# Mutating a minibinder against a Pinctada imbricata protein

The target is an Impact N-terminal domain-containing protein from Pinctada imbricata, possibly a single domain of it: MAPRAEDVLTVDIREKDELDKMEMVNTKSLVEAGNKFKGSGMPVKCINDVRKMYKKVVSDASYAGANHNVLVYRTDEEDGFCDDSEFGAGKRLLSILRQKNVKNIAVVVSRWYGGRQIGPKRFDMMEKILFDVLNELKM

The starting design is a 92-residue minibinder: MKIKELYKERLPDAVELVKKMLEEGLLAYEESGKEVDDIYILVALQPPDDSDISIPKEEELNDDWTLYVELITDDDIYKEYYDIEEVKKLLE

Here is the predicted structure of the unmutated complex.
């Protein structure tokens, strides 16, 4: 089952140490009409890696206040996504990973509201963030 | 099934979403969407490029506004854009 942001509201001391040791790439932020987008990603093999990665992202201070943390992943076991109330975003990102045959990766694309609504253009921003993650991972 | 053929099959679902948006009030960047058989269908009213306009009145809509329709499958994304005249034809 794909993780949800509310499922990771608390992190105990031992889990925090494990999460701090995880190495991920984090993209520069993109801003469009006051809306901020940022990405995180890492290679993964199994769904447990994805859960840990997601916990690390949503518990990180630099991601504080994000309105949506869209998760997408492809593992040895399964592919999946969580839109986190950004309907269509996760499925869109997964479709792209499949089209490009990129496997064994987990990506979170985070969005902070601000300024003006940008409609479908937000998906273009999220795609740009996804590609930035892939470039930084050399994938 | 090819994505364009699937789009034609799902177009009635997109039309229903558009009708619902119009019945509930038309808002700039307002979206309506649903999932059918693991296919995501999204519709949205899109203003002209570089527009700062948030919400027009219905009588203020013109040829520069478009209806955005997107179909997302497991491995493909298909987009169509309709001008106001084309939208009227779809709703007939």
């Amino acid at each position: 089952m794909a993780p949800r942001a509310e499922d990771v509201l608390t992190v105990d001391i031992r889990e925090k140490d494990e999460l701090d040791k995880m190495e991920m790439v984090n993209t520069k932020s993109l801003v469009e009409a006051g809306n901020k987008f940022k990405g995180s990603g890492m290679p993964v093999k199994c769904i447990n890696d994805v859960r840990k990665m997601y916990k690390k992202v949503v518990s990180d201070a630099s991601y504080a206040g994000a309105n949506h943390n869209v998760l997408v992943y492809r593992t040895d076991e399964e592919d999946g996504f969580c839109d986190d109330s950004e309907f269509g975003a996760g499925k869109r990102l997964l479709s792209i990973l499949r089209q490009k045959n990129v496997k064994n990766i987990a990506v979170v694309v985070s969005r902070w509201y601000g300024g003006r609504q940008i409609g479908p253009k937000r998906f273009d921003m999220m795609e740009k963030i996804l590609f930035d993650v892939l470039n930084e991972l050399k994938m | 099934m090819k994505i364009k053929e699937l789009y034609k099959e799902r177009l009635p679902d997109a039309v229903e979403l558009v009708k619902k948006m119009l019945e509930e009030g038309l808002l700039a960047y307002e979206e309506s969407g649903k999932e059918v058989d693991d296919i995501y269908i999204l519709v949205a009213l899109q203003p002209p490029d570089d527009s700062d306009i948030s919400i027009p009145k219905e009588e203020e809509l013109n040829d520069d506004w478009t209806l955005y329709v997107e179909l997302i499958t497991d491995d493909d994304i298909y987009k169509e854009y309709y001008d106001i005249e084309e939208v009227k034809k779809l709703l007939e």

The site has two main parts. One target helix presents Lys91, Arg92, Ser95, Ile96, Arg98 and Gln99, with Phe87 and Gly88 in the preceding loop. Another presents Pro120, Arg122, Phe123 and Asp124, following a loop that holds Gln117 and Gly119. The binder meets this largely basic surface with its strands and loops. All structures and binding outcomes here come from computation, not measurement.

## Trial 1

Lysine in place of the binder's Ile72 is expected to hurt badly. The strand 4 isoleucine rests against the target's Lys91 and Arg92, whereas the mutant has no reliable pose. A positive charge between two basic side chains is a likely cause.

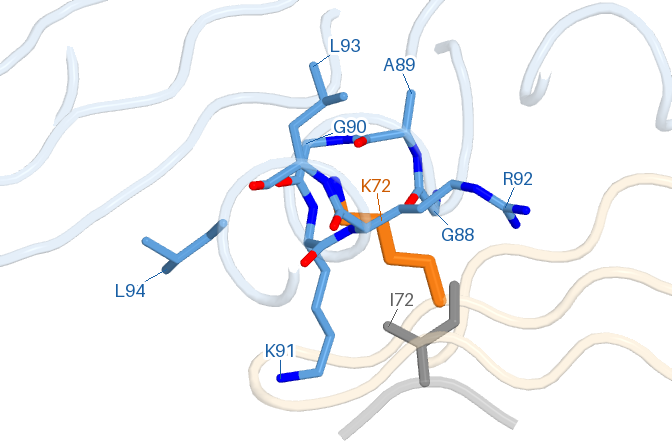
Lysine at 72 near Lys91 and Arg92, overlaid on the earlier pose, with the old side chain gray, the new one orange and the target blue. In every panel, a dashed line is a polar contact in that particular model; the text goes by what most predictions agree on, which may be fewer bonds.

## Trial 2

With aspartate in place of Tyr68, the modelled interaction gets much weaker. This strand 4 tyrosine lies against the target's Pro120, and the mutant cannot be placed with confidence. A small carboxylate is probably a poor substitute for an aromatic face on proline.

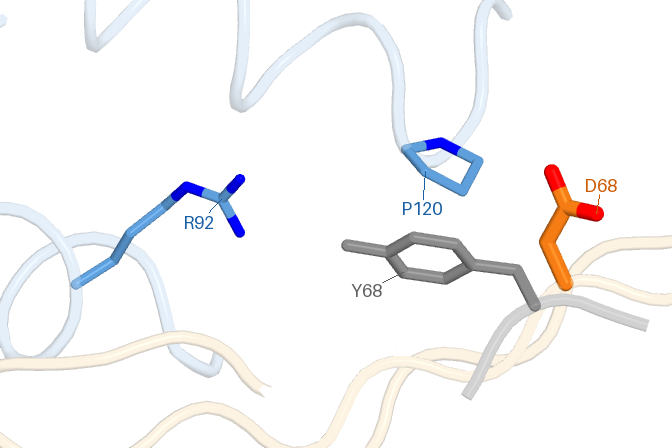
Aspartate at 68, overlaid on the earlier pose, with the target's Arg92 and Pro120.

## Trial 3

Tyrosine in place of Asp74, with glutamine in place of Asp75, scores below the starting design. In this binder loop, Asp74 forms salt bridges with the target's Lys91 and Arg98, and Asp75 makes a backbone hydrogen bond with Gln99. The mutant's pose is uncertain. Losing two acids may explain that, though neither mutation is isolated.

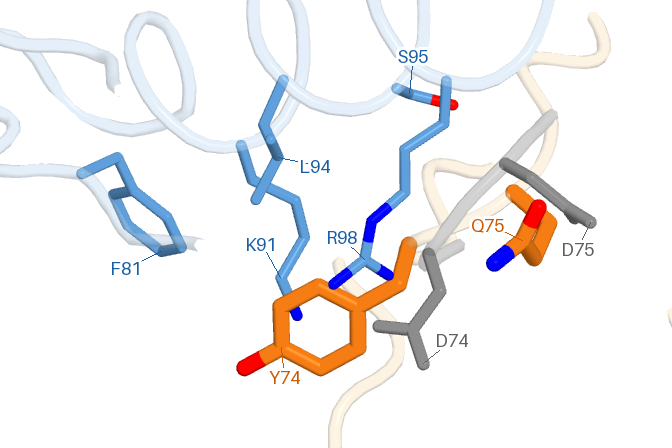
Tyrosine at 74 and glutamine at 75, with the target's Lys91, Ser95 and Arg98.

## Trial 4

The predicted effect of valine in place of Ile72 is strongly negative. No convincing pose remains to compare with the isoleucine's packing on the target's Lys91 and Arg92. The contacts do not explain why one methylene should matter so much.

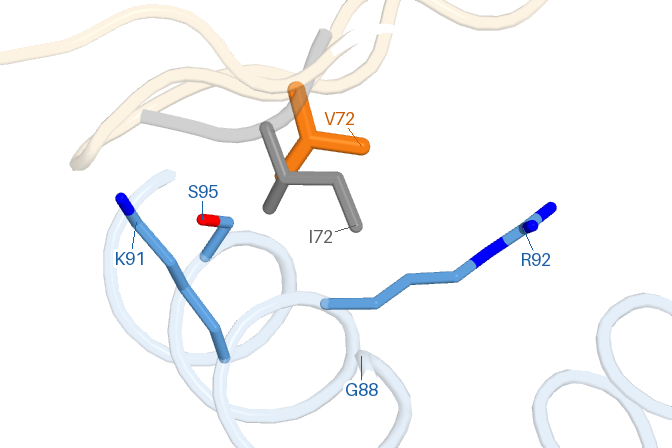
Valine at 72 beside the target's Lys91 and Arg92.

## Trial 5

Aspartate in place of Glu35, tryptophan in place of Tyr68 and lysine in place of Thr73 together score far below the starting design, with no dependable pose. Glu35 has no steady contact to lose, but Tyr68 covers the target's Pro120 and Thr73 makes a backbone hydrogen bond with Ser95. Added bulk or positive charge could be responsible.

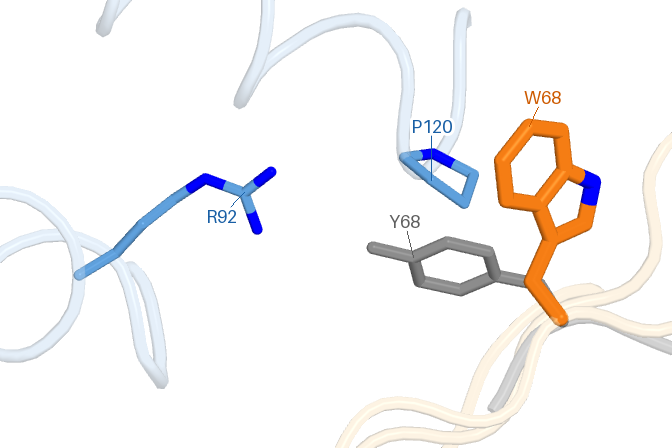
Tryptophan at 68, overlaid on the earlier pose, with the target's Arg92 and Pro120.

## Trial 6

Serine in place of Gly33, leucine in place of Tyr40 and glutamate in place of Asp76 are together expected to help, and become part of the best design so far. Position 33 still only grazes the target's Phe87. On strand 2, Leu40 keeps the tyrosine's contacts with Phe87 and Lys91 but drops Phe81 and Gly88. Position 76 trades a hydrogen bond with Gln99 for a backbone one with Ser95.

Elsewhere, the binder's Glu35 gains a salt bridge with Lys91, Asp75 engages Ser95 and Arg98, and Ile77 leaves Ser95. This suggests a small resettling of the interface, for which no single mutation can take credit.

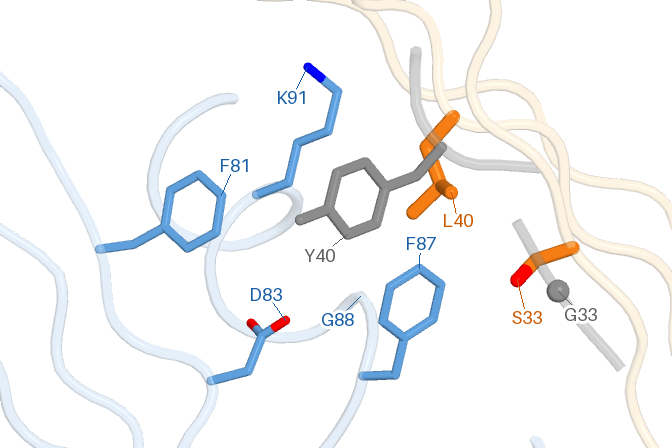
Leucine at 40 and serine at 33, with the target's Phe81, Phe87, Gly88 and Lys91.

## Trial 7

Tryptophan in place of Glu31 makes the modelled interaction weaker. The strand 1 glutamate forms a salt bridge with the target's Arg122. The indole packs against that arginine instead, which apparently does not repay the lost charge pair.

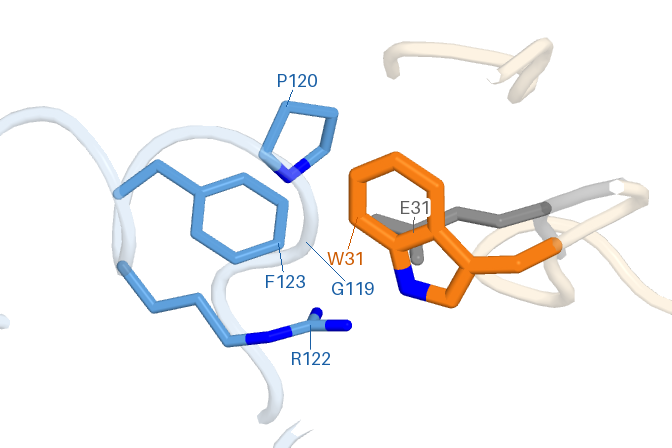
Tryptophan at 31 with the target's Pro120, Arg122 and Phe123.

## Trial 8

Aspartate in place of Ser54, with lysine in place of Asp74, has a large negative predicted effect and leaves the pose unresolved. Ser54 is a loop residue without steady target contact. Suspicion therefore falls on position 74, where an acid bridging the target's Lys91 and Arg98 becomes a like charge.

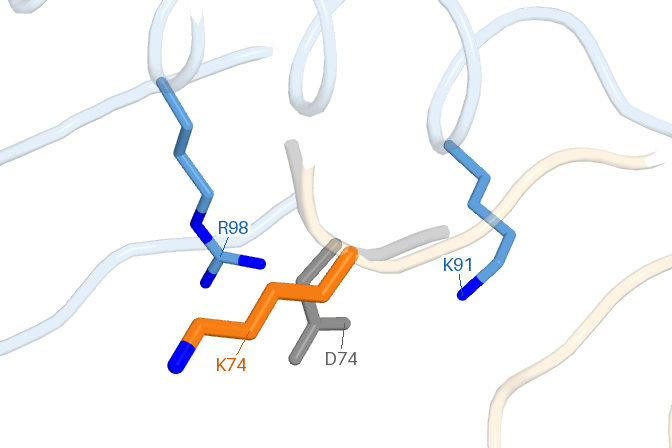
Lysine at 74 with the target's Lys91 and Arg98.

## Trial 9

Lysine in place of Leu40 scores far below the best design so far. The leucine sits against the target's Phe87 and Lys91, while the mutant finds no reliable placement. The amine would presumably suit neither the nonpolar ring nor the neighbouring charge.

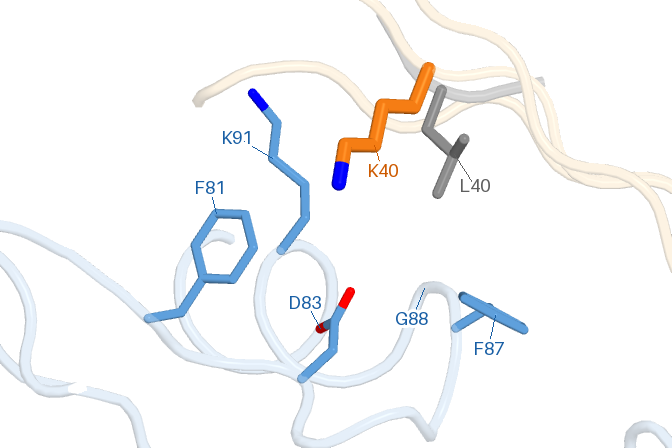
Lysine at 40 with the target's Phe87, Gly88 and Lys91.

## Trial 10

With valine in place of Glu76, the modelled interaction is essentially unchanged, and glutamate stays. Both loop residues make the backbone hydrogen bond with the target's Ser95, so the side chain seems to matter little.

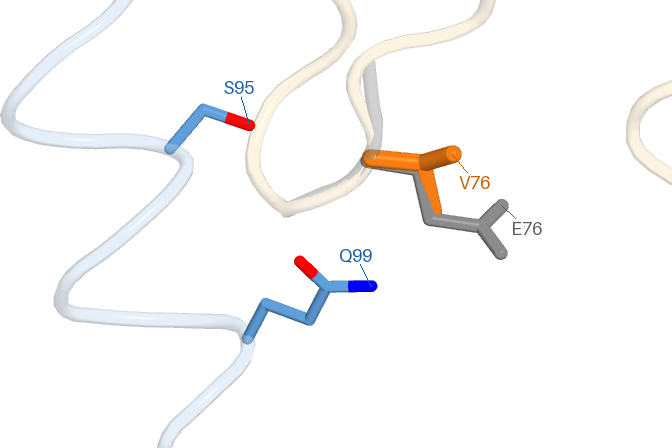
Valine at 76 with the target's Ser95 and Gln99.

## Trial 11

Isoleucine in place of Tyr68 is expected to hurt. It only brushes the target's Pro120, which the tyrosine packs against. Hydrophobicity alone seems insufficient, and the ring's reach and flat face probably count.

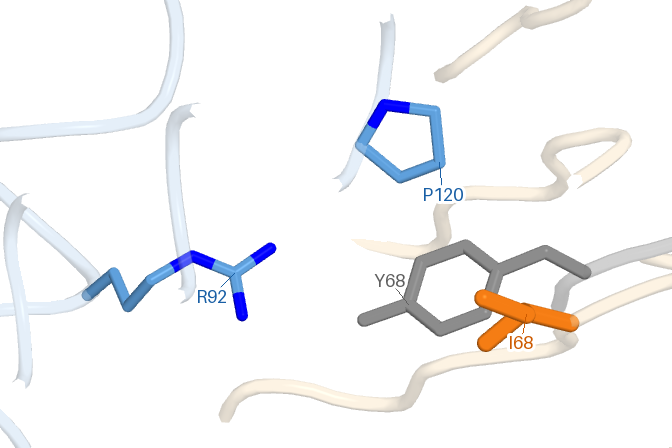
Isoleucine at 68 with the target's Arg92 and Pro120.

## Trial 12

The modelled interaction gets far weaker with histidine in place of Ser54 and glutamine in place of Ile72, and no trustworthy pose emerges. Ser54 makes no steady contact, so the likelier cause is a polar amide where isoleucine meets the hydrocarbon stems of the target's Lys91 and Arg92.

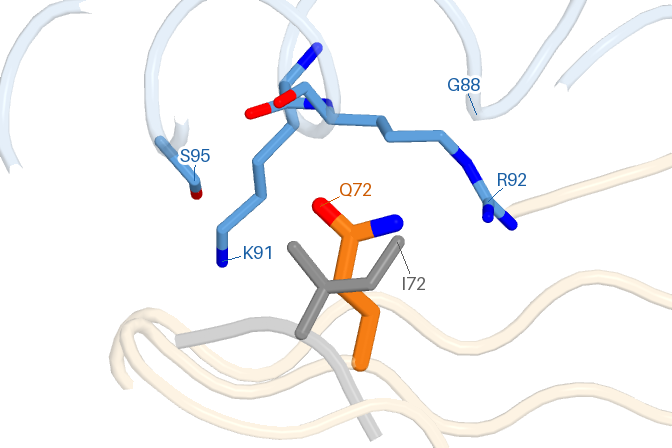
Glutamine at 72 beside the target's Lys91 and Arg92.

## Trial 13

Valine in place of Ile72 scores above the best design so far and is kept. It preserves the packing on the target's Lys91 and Arg92, and the binder's Glu70 now also packs on Arg92. The same mutation has the opposite outcome in trial 4, so its predicted effect appears to depend on the mutations from trial 6, though the contacts do not show how.

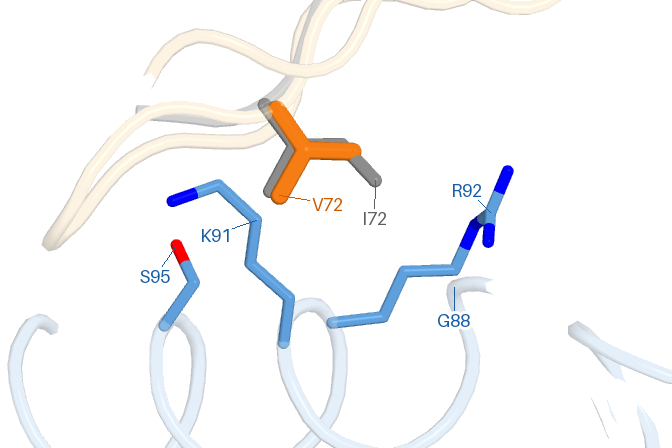
Valine at 72 with the target's Gly88, Lys91, Arg92 and Ser95.

## Trial 14

The predicted effect of aspartate in place of Glu70 is positive, and it is carried forward. The shorter strand 4 acid gives up packing on the target's Arg92 but keeps the salt bridge, while the binder's Tyr29 gains contact with Pro120. Perhaps the same charge on a less flexible arm seats better.

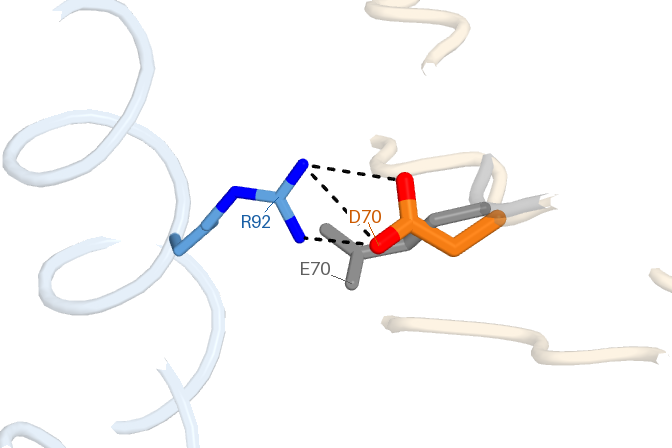
Aspartate at 70 with the target's Arg92.

## Trial 15

Methionine in place of Leu40, with proline in place of Asp75, is expected to hurt considerably. Leu40 at this stage touches the target's Gly88 and Lys91, whereas methionine touches Phe87 and Gly88. Proline packs on Arg98 and Gln99 but lacks the aspartate's backbone hydrogen bond with Ser95. The binder's Asp74 also loses its salt bridge with Lys91, and Leu42 leaves Phe123. These losses may outweigh the new packing, but either mutation could cause them.

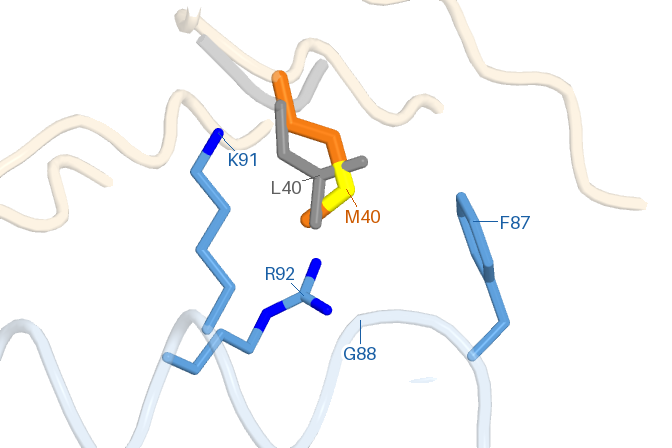
Methionine at 40 with the target's Phe87, Gly88 and Lys91.

## Trial 16

Proline in place of Asp52 scores about level with the best design so far and is not kept. Neither residue makes steady target contact from strand 3. The binder's Tyr29 slips off the target's Pro120 at no evident cost.

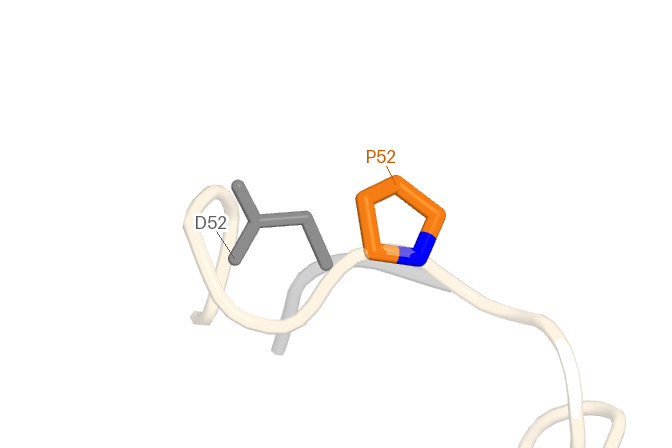
Proline at 52, with no target residue close enough to draw.

## Trial 17

Valine in place of Ile77 has a neutral predicted effect, so isoleucine remains. On strand 5, valine still packs on the target's Arg92 but no longer reaches Ile96, a contact that seems dispensable.

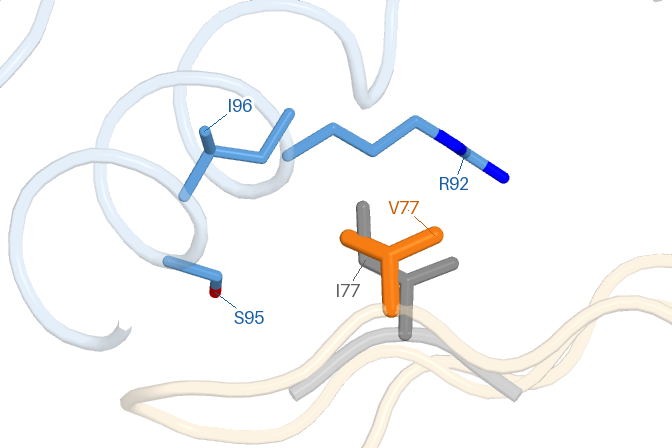
Valine at 77 with the target's Arg92, Ser95 and Ile96.

## Trial 18

With arginine in place of Glu31 and methionine in place of Ala44, the modelled interaction gets much weaker. Position 31 loses its salt bridge with the target's Arg122. On strand 2, methionine adds Phe123 to the alanine's contact with Pro120, but the binder's Glu35 separates from Lys91 and Val72 from Arg92. Charge reversal, crowding or both may shift the binder.

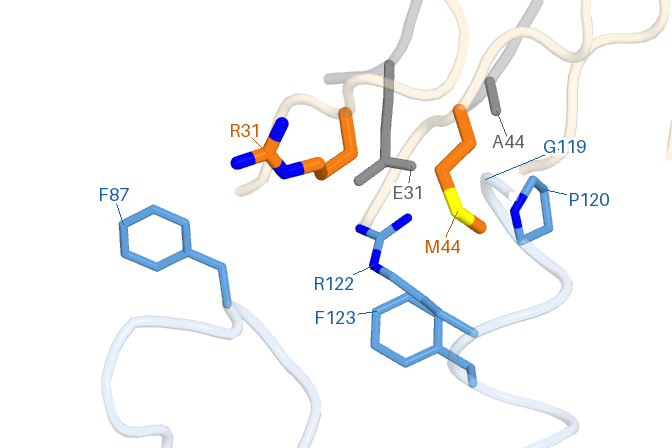
Methionine at 44 and arginine at 31, with the target's Pro120, Arg122 and Phe123.

## Trial 19

Lysine in place of Ser51, with glutamate in place of Asp52, is expected to help, and both are kept. Neither strand 3 position makes steady target contact before or after, and the binder's Tyr29 loses the target's Gly119 and Pro120. The contacts do not account for the gain.

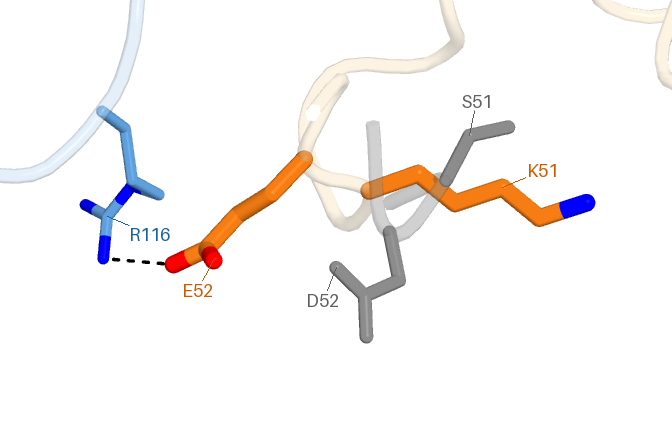
Lysine at 51 and glutamate at 52, with the target's Arg116.

## What the target wants

The best design overall comes from trial 19: MKIKELYKERLPDAVELVKKMLEEGLLAYEESSKEVDDILILVALQPPDDKEISIPKEEELNDDWTLYVDLVTDDEIYKEYYDIEEVKKLLE

It carries Ser33, Leu40, Lys51, Glu52, Asp70, Val72 and Glu76, scores far above the start, and has a confidently predicted interface.

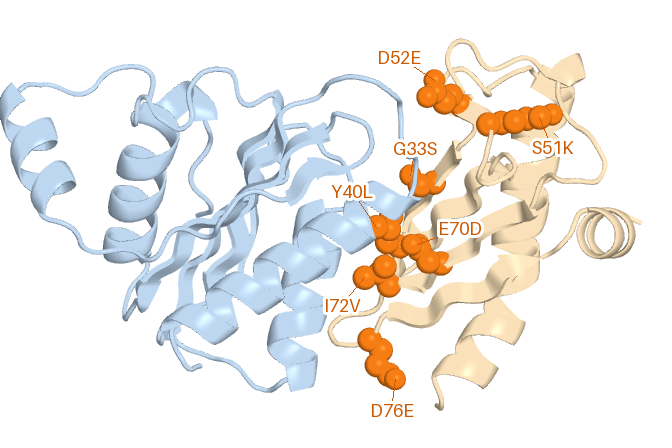
The final complex, with the target pale blue, the binder pale orange and side chains that differ from the start as orange spheres.

The predictions favor acids facing the target's basic residues. The binder's Glu31 pairs with Arg122, Asp70 with Arg92, and Asp74 with Lys91 and Arg98, while Glu35 and Asp38 also engage Lys91. The loop from 73 to 76 adds backbone hydrogen bonds with Ser95.

Among these charges, the predictions favor fitted nonpolar packing: leucine at binder position 40 against Phe87 and Lys91, tyrosine at 68 on Pro120, and a branched hydrocarbon at 72 against Lys91 and Arg92, with valine preferred only in the later background. Positions 76 and 77 tolerate valine.

They disfavor lysine at 40 or 72, aspartate or isoleucine at 68, and tryptophan at 31. Removing the acid at 74 also looks costly, though it is only ever tested alongside another mutation.